The target is the flagellar protein FliT from Rhodanobacteraceae, and the sequence used may be just one domain of it.

Target sequence: MTAGHVPLERALAVSTSMLAAAREGHWDSLPGLDAERQPLLRAGHPHDTRSRELLQQLLACNEEMLDLAARARTEVTDALGRHGYAHQALRAYVDLAG

The site is mostly helical. The target's L41, L55, L58 and L59 offer a hydrophobic surface, with polar R42, R52, Q56, N62 and E63 around it and a loop carrying H45, P46 and H47 alongside.

The binder is a nanobody of 124 residues. Numbering runs sequentially along each chain, with no antibody scheme applied.

Starting design: QVQLVESGGGLVQAGDSLTLSCAASGRPSSNTLIGWFRQHPGKEREFVASIIASLDVTYYADSVKGRFTISRDDVKNMVYLQMNSLKPEDTAVYYCAAVLEGTMDDSPEYYDYWGQGTQVTVSS

The predicted pose of the binder on its target:
Amino acid sequence: MTAGHVPLERALAVSTSMLAAAREGHWDSLPGLDAERQPLLRAGHPHDTRSRELLQQLLACNEEMLDLAARARTEVTDALGRHGYAHQALRAYVDLAG
Amino acid sequence: QVQLVESGGGLVQAGDSLTLSCAASGRPSSNTLIGWFRQHPGKEREFVASIIASLDVTYYADSVKGRFTISRDDVKNMVYLQMNSLKPEDTAVYYCAAVLEGTMDDSPEYYDYWGQGTQVTVSS
Repeated sequence: MTAGHVPLERALAVSTSMLAAAREGHWDSLPGLDAERQPLLRAGHPHDTRSRELLQQLLACNEEMLDLAARARTEVTDALGRHGYAHQALRAYVDLAG
Repeated sequence: QVQLVESGGGLVQAGDSLTLSCAASGRPSSNTLIGWFRQHPGKEREFVASIIASLDVTYYADSVKGRFTISRDDVKNMVYLQMNSLKPEDTAVYYCAAVLEGTMDDSPEYYDYWGQGTQVTVSS
């Protein structure tokens, strides 16, 4: 049984917070937010126009977050190449967020 | 630009399980909607299940809910349909289909890319 649109609406609110954190470079907060989002996404959802609109907004957030992650990985890889070891820690984080 | 190839079909007995695979090449992005459809001879294709990989959002036809599970392997660019408790009514050609940037749709007309299909036959 579906819980109406509340789970997707709440998932979008969490995704908006994830995107804000990504824009500010606060990558360490994304795994916790994603864990909060996952059960909301996995709830049953009505097959209707409102759900499609919410999903479109969720996908747009995801697309921007992935683009930001790709740019950040490039910038950190360049910086860490000059300093050595910490690249491995960032890669693990990006893979988790992915 | 996306190419889809189904595999894993075959002949099984009622009550058995079977896993279908859909190999995607070209451009399955994290936002791609992948769906499974099936078609009995002389019938229109009917929706079975779909997944938006980047969100892990799934949707199932009522006739398969609880018995079938759709999943993805991001490393291999594969989508799977695990079919449990198979019934003779599940006998059909199964198609994998895709649309870039899809959300949720159970209509074949929504999907742009199609595989060639794999036969599943369930005998009683």

At the start, the binder's CDR2 covers the hydrophobic surface with I52, L55 and V57, while its D56 forms a salt bridge with target R42. CDR1 reaches target L59, and CDR3 lies against target H47, R52, L55 and Q56. Each variant is compared with the parent, meaning the best design up to that point. Nothing here has been measured in a lab: every structure and every outcome is a computed prediction.

## Serine at 103

Swapping T to S at position 103, in CDR3, makes the modelled interface deteriorate. The parent's threonine rests against target L55 and Q56, whereas serine only grazes R52 and Q56. Serine keeps the hydroxyl but lacks the methyl group, which probably supplies the hydrophobic contact with the leucine.

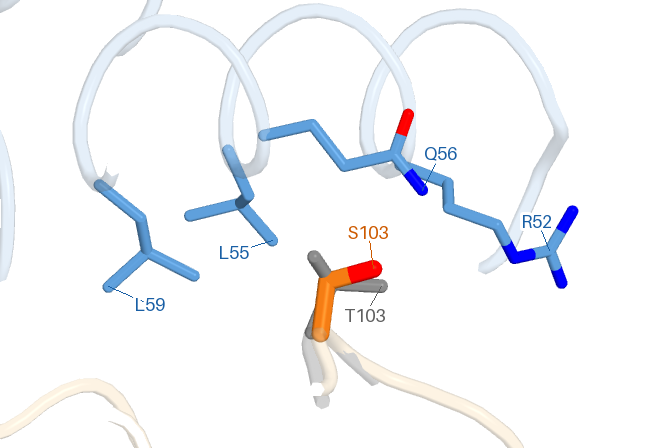
T to S at binder position 103 beside target R52, L55, Q56 and L59, with the old side chain gray, the new one orange and target residues blue. Throughout, dashed lines are the polar contacts of just the one model drawn; the text counts only contacts that most of the models share.

## Glutamine at 103

With T to Q at position 103, the modelled interface also deteriorates. The variant has no reliable placement, so its contacts cannot be read. A long, flexible amide may be a poor substitute for compact, branched threonine against target L55 and Q56.

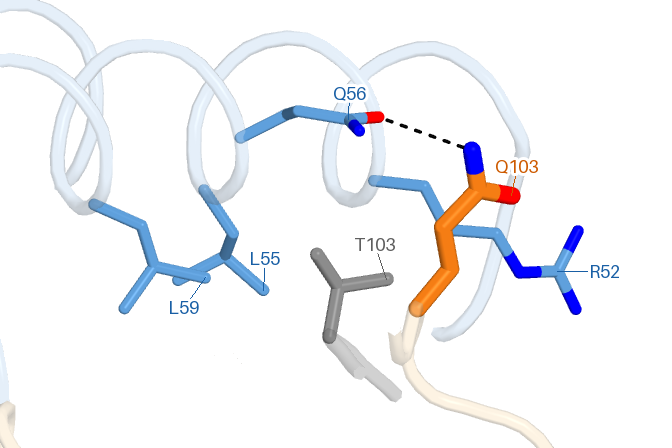
T to Q at binder position 103, near target R52, L55, Q56 and L59.

## Arginine at 55

L to R at position 55, in CDR2, brings a large deterioration in the modelled interface. The binder's leucine nestles against target L41, L58 and L59, and with arginine the prediction cannot settle on an arrangement. Placing a charge among these hydrocarbon side chains is likely to be costly.

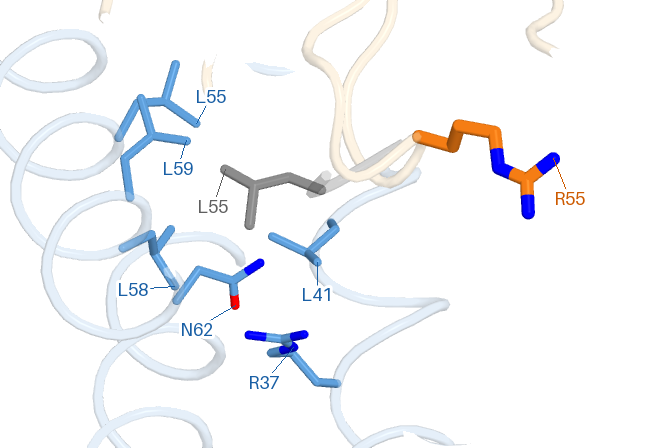
L to R at binder position 55, with the variant laid onto the parent's pose among target R37, L41, L55, L58, L59 and N62.

## Serine at 106

The modelled interface deteriorates with D to S at position 106, in CDR3. Aspartate lies against target H47 in the parent, while the serine variant yields no dependable structure of the complex. The carboxylate may suit the histidine, or it may help shape CDR3.

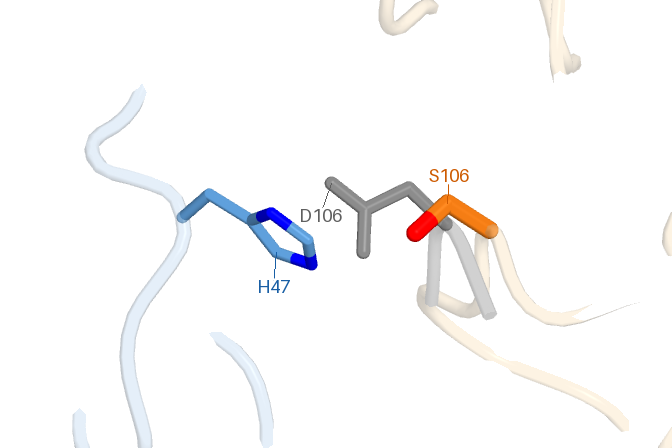
D to S at binder position 106, next to target H47.

## Alanine at 59

Y to A at position 59, in CDR2, causes the modelled interface to deteriorate. The binder's tyrosine leans on target H47, and an aromatic ring offers a histidine a broad surface that a lone methyl cannot. That loss may explain why the variant's placement is uncertain.

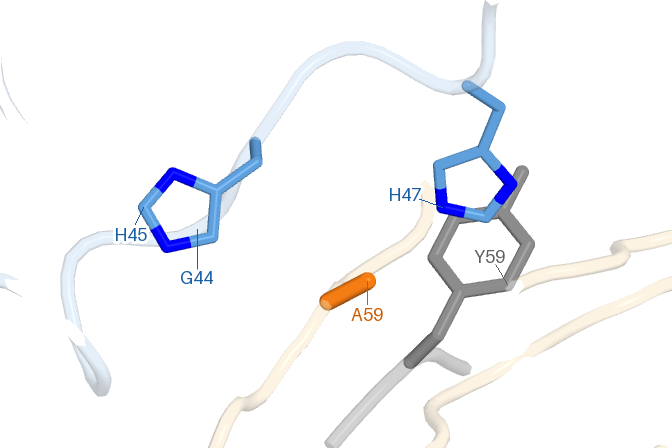
Y to A at binder position 59, with target G44, H45 and H47.

## Threonine at 55

After L to T at position 55, the modelled interface deteriorates sharply, and no trustworthy arrangement emerges. Threonine is shorter than leucine and carries a hydroxyl, so it probably both underfills the space by target L41, L58 and L59 and brings polarity to a nonpolar spot.

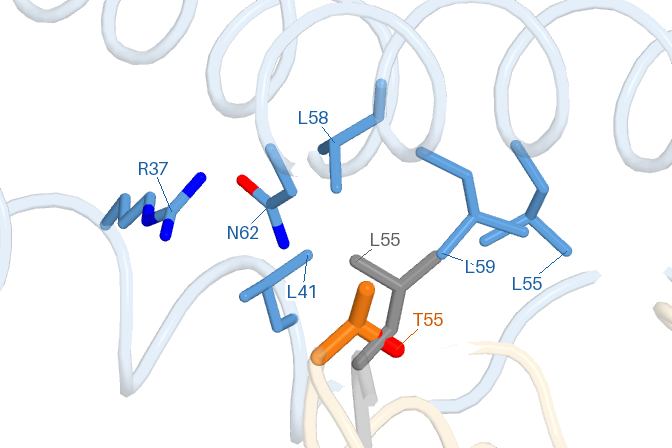
L to T at binder position 55, among target R37, L41, L55, L58, L59 and N62.

## Leucine at 30

S to L at position 30, in CDR1, leaves the modelled interface essentially unchanged. Serine just brushes target L66, while leucine settles against L66, A92, Y93 and L96. The extra hydrophobic contact looks attractive but brings no predicted benefit, and the starting design remains the parent.

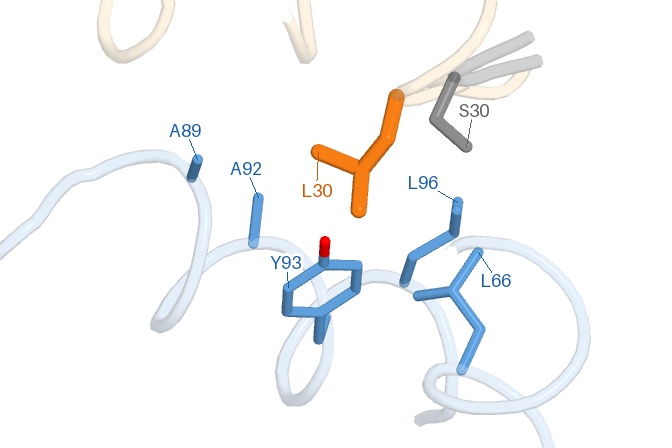
S to L at binder position 30, facing target L66, A89, A92, Y93 and L96.

## Arginine at 31

With N to R at position 31, in CDR1, the modelled interface improves. Asparagine contacts target L59. Arginine keeps that contact and also reaches E63, forming a salt bridge. Its long stem and charged tip plausibly suit a spot where a leucine adjoins an acid.

Elsewhere, binder S30 gains a hydrogen bond to target E63, and binder M104 meets target H45. This variant becomes the parent.

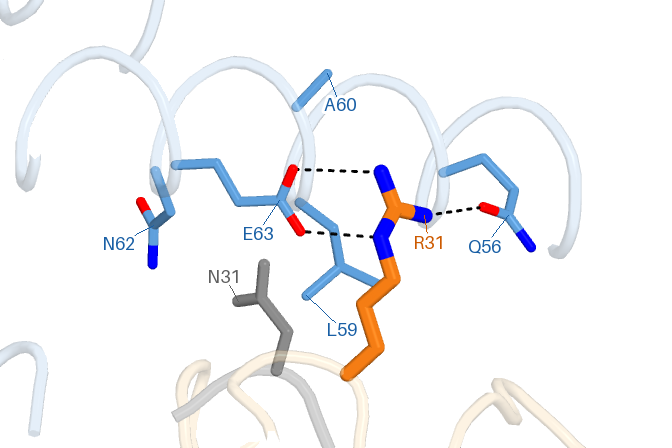
N to R at binder position 31, beside target Q56, L59, A60, N62 and E63.

## Glutamate at 33

The modelled interface improves with L to E at position 33, in CDR1. Neither side chain touches the target consistently. Binder T103 gains contact with target R52, while the hydrogen bonds from binder S30 to target E63 and from the M104 backbone to target R52 disappear.

These shifts do not explain the gain, which may come indirectly from how the binder's loops sit. The new parent carries both R31 and E33.

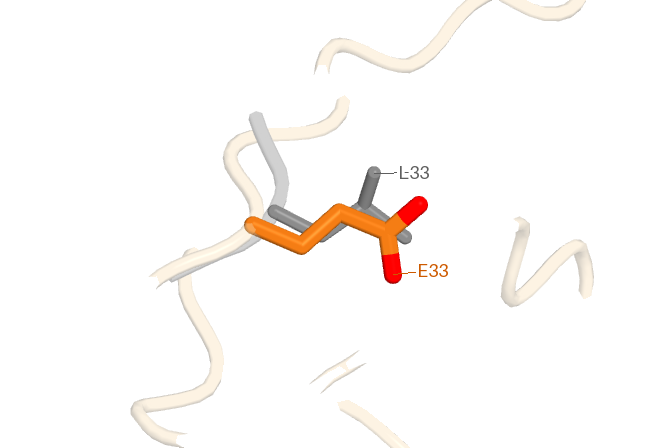
L to E at binder position 33, with no target residue close enough to be drawn.

## Leucine at 104

M to L at position 104, in CDR3, makes the modelled interface deteriorate severely. In the parent, methionine lies against target H47 and L55, and its backbone hydrogen-bonds to H47. The leucine variant cannot be placed reliably. Since both are hydrophobic, methionine's slender, flexible shape is probably what matters.

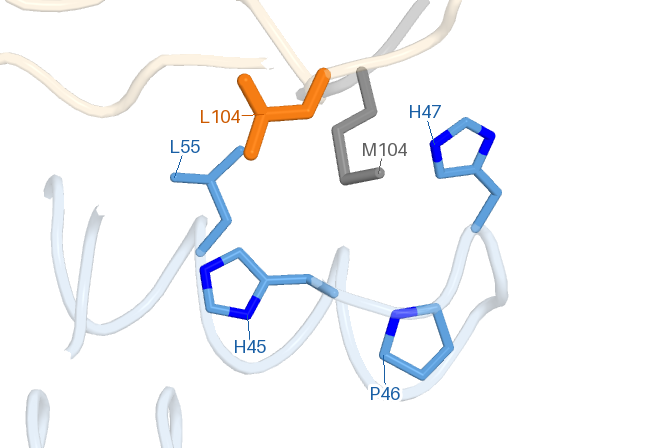
M to L at binder position 104, near target H45, P46, H47 and L55.

## Proline at 106

A steep deterioration of the modelled interface follows D to P at position 106. Both residues only skim target H47, so the larger changes lie elsewhere. Binder T103 loses its side contacts with target R52 and L55, and binder M104 stops resting on H47, although binder L55 picks up target N62. Proline restricts the backbone and may bend CDR3 out of its preferred shape.

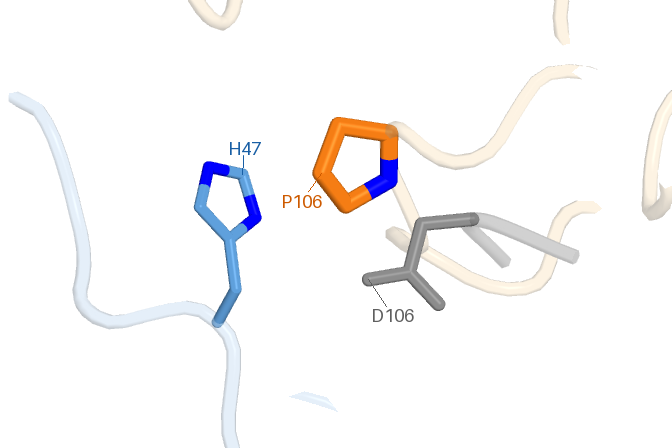
D to P at binder position 106, beside target H47.

## Valine at 102

With G to V at position 102, in CDR3, the modelled interface deteriorates. Valine turns a faint touch on target L59 into firm contact, and binder S30, E101 and M104 gain contacts with target E63, Q56 and S51, respectively. However, binder L55 loses target L58, and binder T103 no longer rests on target R52 and L55. The added bulk seems to displace more useful contacts.

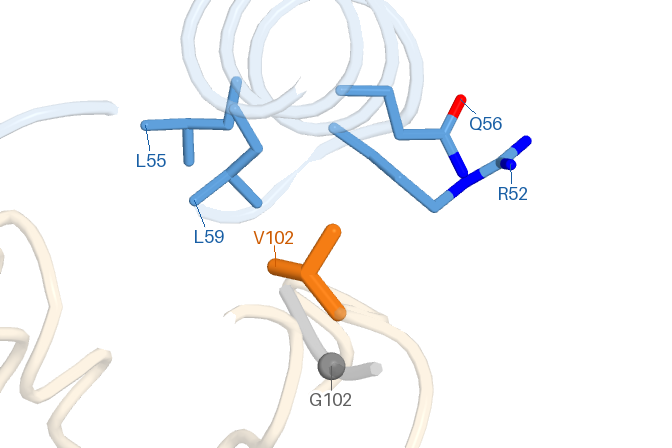
G to V at binder position 102, near target R52, L55, Q56 and L59.

## Serine at 103 on the current parent

T to S at position 103, now alongside R31 and E33, makes the modelled interface deteriorate greatly. The backbone hydrogen bond to target R52 survives, but the close fit against R52 and L55 goes, as does that of binder M104 against target H47. New contacts from binder L55 to target N62 and binder D56 to target R42 do not compensate. Again, threonine's methyl appears important.

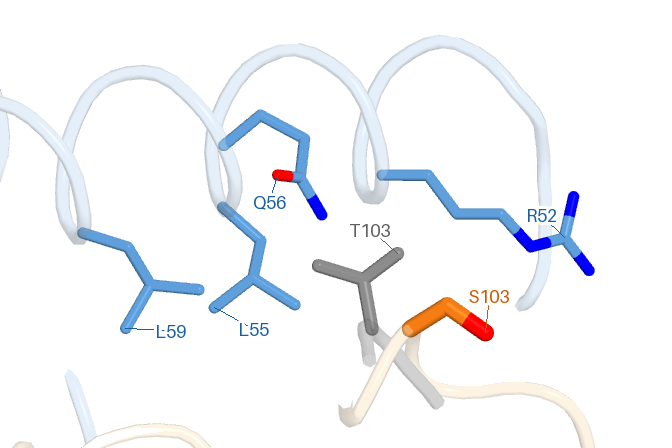
T to S at binder position 103, with target R52, L55, Q56 and L59.

## Alanine at 54

The modelled interface holds about steady with S to A at position 54, in CDR2. Serine lightly touches target L59, N62 and L96, and alanine stays just within reach of L59 and N62. The hydroxyl seems to contribute little, and the parent is kept.

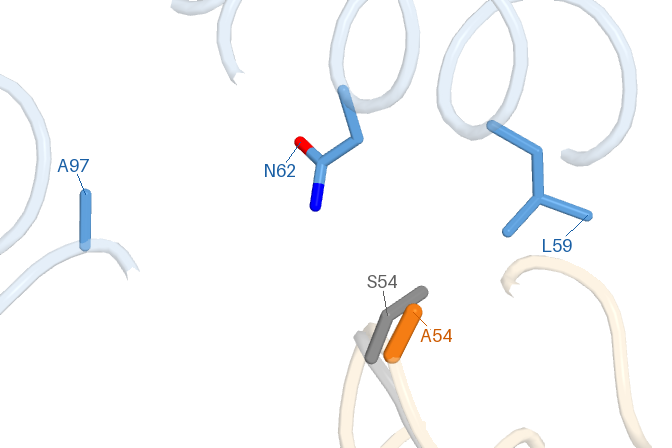
S to A at binder position 54, near target L59, N62 and A97.

## Valine at 104

M to V at position 104 leads to a large deterioration of the modelled interface. Valine keeps the backbone hydrogen bond and the contact with target H47 but misses target L55. Binder T103 loses that leucine too, while binder Y59 gains target H45. Together with the leucine swap, this suggests that a long, unbranched side chain best spans target H47 and L55.

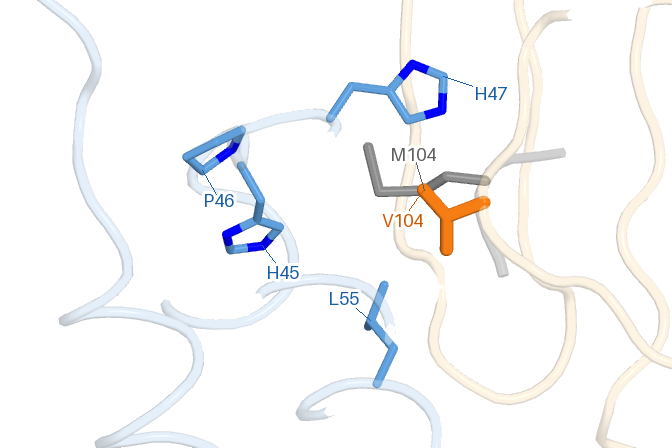
M to V at binder position 104, beside target H45, P46, H47 and L55.

## Tyrosine at 55

The modelled interface deteriorates heavily with L to Y at position 55, and the binder's placement becomes uncertain. Tyrosine offers plenty of nonpolar surface, but its rigid ring and hydroxyl may not fit where leucine meets target L41, L58 and L59.

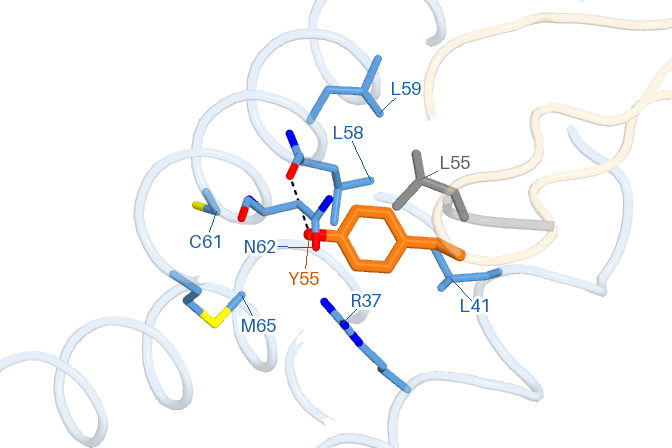
L to Y at binder position 55, among target R37, L41, L58, L59, C61, N62 and M65.

## Aspartate at 30

On swapping S to D at position 30, the modelled interface deteriorates markedly. Serine makes only glancing contact with target L59, E63 and L66. Aspartate presses against L66 and puts a negative charge near E63, the salt-bridge partner of binder R31. Repulsion is the likely cause, since uncharged leucine was tolerated here in the starting design.

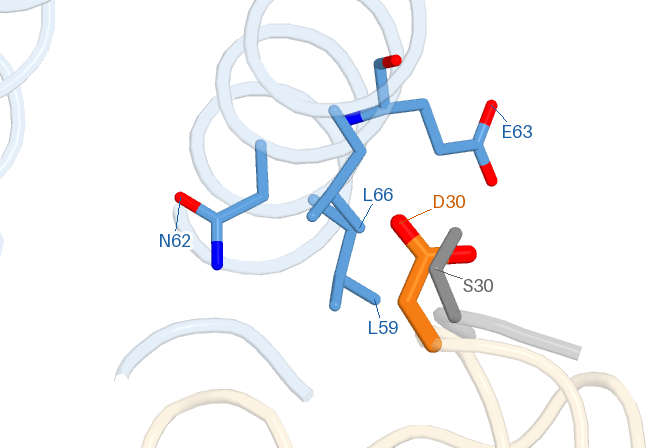
S to D at binder position 30, facing target L59, N62, E63 and L66.

## Valine at 55

L to V at position 55 makes the modelled interface deteriorate drastically, again without a dependable arrangement. Valine is nonpolar but shorter, and it branches next to the backbone. With arginine, threonine and tyrosine also faring badly, target L41, L58 and L59 appear to need leucine's reach and shape as well as its hydrophobicity.

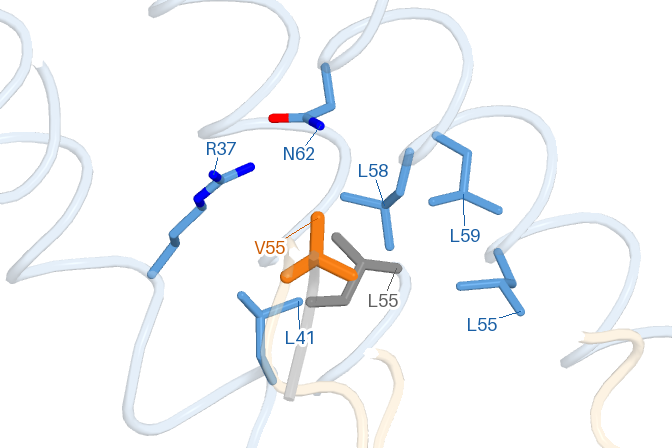
L to V at binder position 55, among target R37, L41, L55, L58, L59 and N62.

## Threonine at 59

With Y to T at position 59, the modelled interface deteriorates by a wide margin. Threonine keeps tyrosine's contact with target H47, adds a hydrogen bond to it and reaches H45. Binder R31, F47 and L55 also gain contacts, with target Q56, H47 and N62, respectively.

Yet binder M104 loses both its backbone hydrogen bond and its close fit to target H47, and binder T103 loses target L55. Given the alanine result too, the ring may hold the target's loop where CDR3 can engage it.

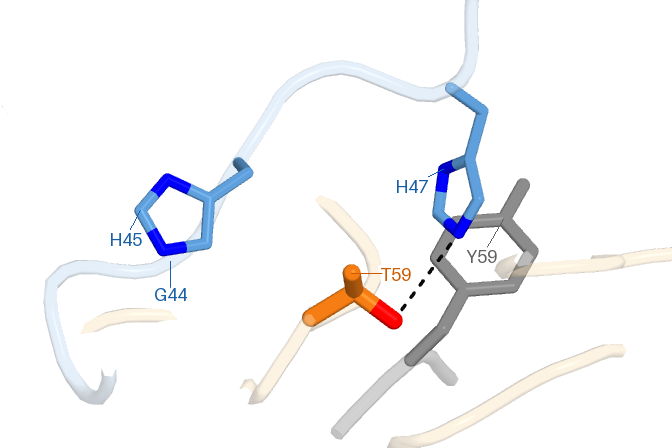
Y to T at binder position 59, with target G44, H45 and H47.

## The best design and what the site wants

The best design carries N to R at position 31 and L to E at position 33. Its modelled interface is much improved over the start, though the prediction is only moderately confident.

Final design: QVQLVESGGGLVQAGDSLTLSCAASGRPSSRTEIGWFRQHPGKEREFVASIIASLDVTYYADSVKGRFTISRDDVKNMVYLQMNSLKPEDTAVYYCAAVLEGTMDDSPEYYDYWGQGTQVTVSS

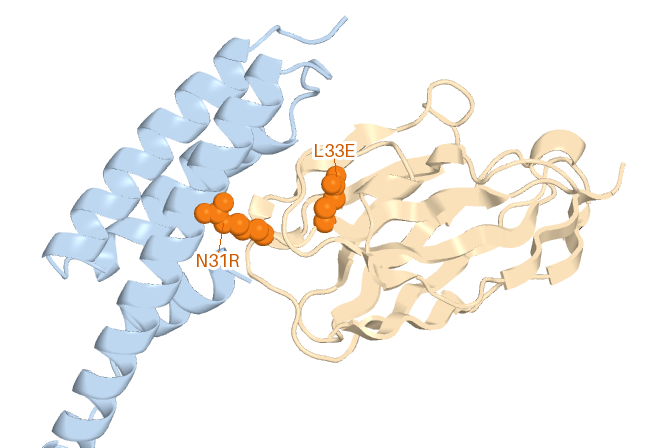
The whole final complex, with the target pale blue, the binder pale orange and the side chains that differ from the start as orange spheres.

The predictions favor a closely fitted hydrophobic center. Binder position 55 wants leucine against target L41, L58 and L59. Beside it, binder I52 and V57 add hydrophobic contact and D56 pairs with target R42, although these positions were never varied.

In CDR3, the predictions favor threonine at 103 against target R52 and L55, and methionine at 104 spanning target H47 and L55, with their backbones hydrogen-bonded to R52 and H47, respectively. Tyrosine at binder position 59 supports H47 as well. In CDR1, they favor arginine at 31 to pair with target E63, and glutamate at 33 for reasons the contacts leave open.

They disfavor an acid at binder position 30, shorter or branched replacements at 104, small residues at 59, and any tested departure from L55 or T103. Binder G102 and D106 also do better than their replacements, perhaps by preserving the shape of CDR3. Leucine at 30 and alanine at 54 appear tolerated, but new contacts bring no predicted gain when they come at the expense of the fit around target L55 and H47.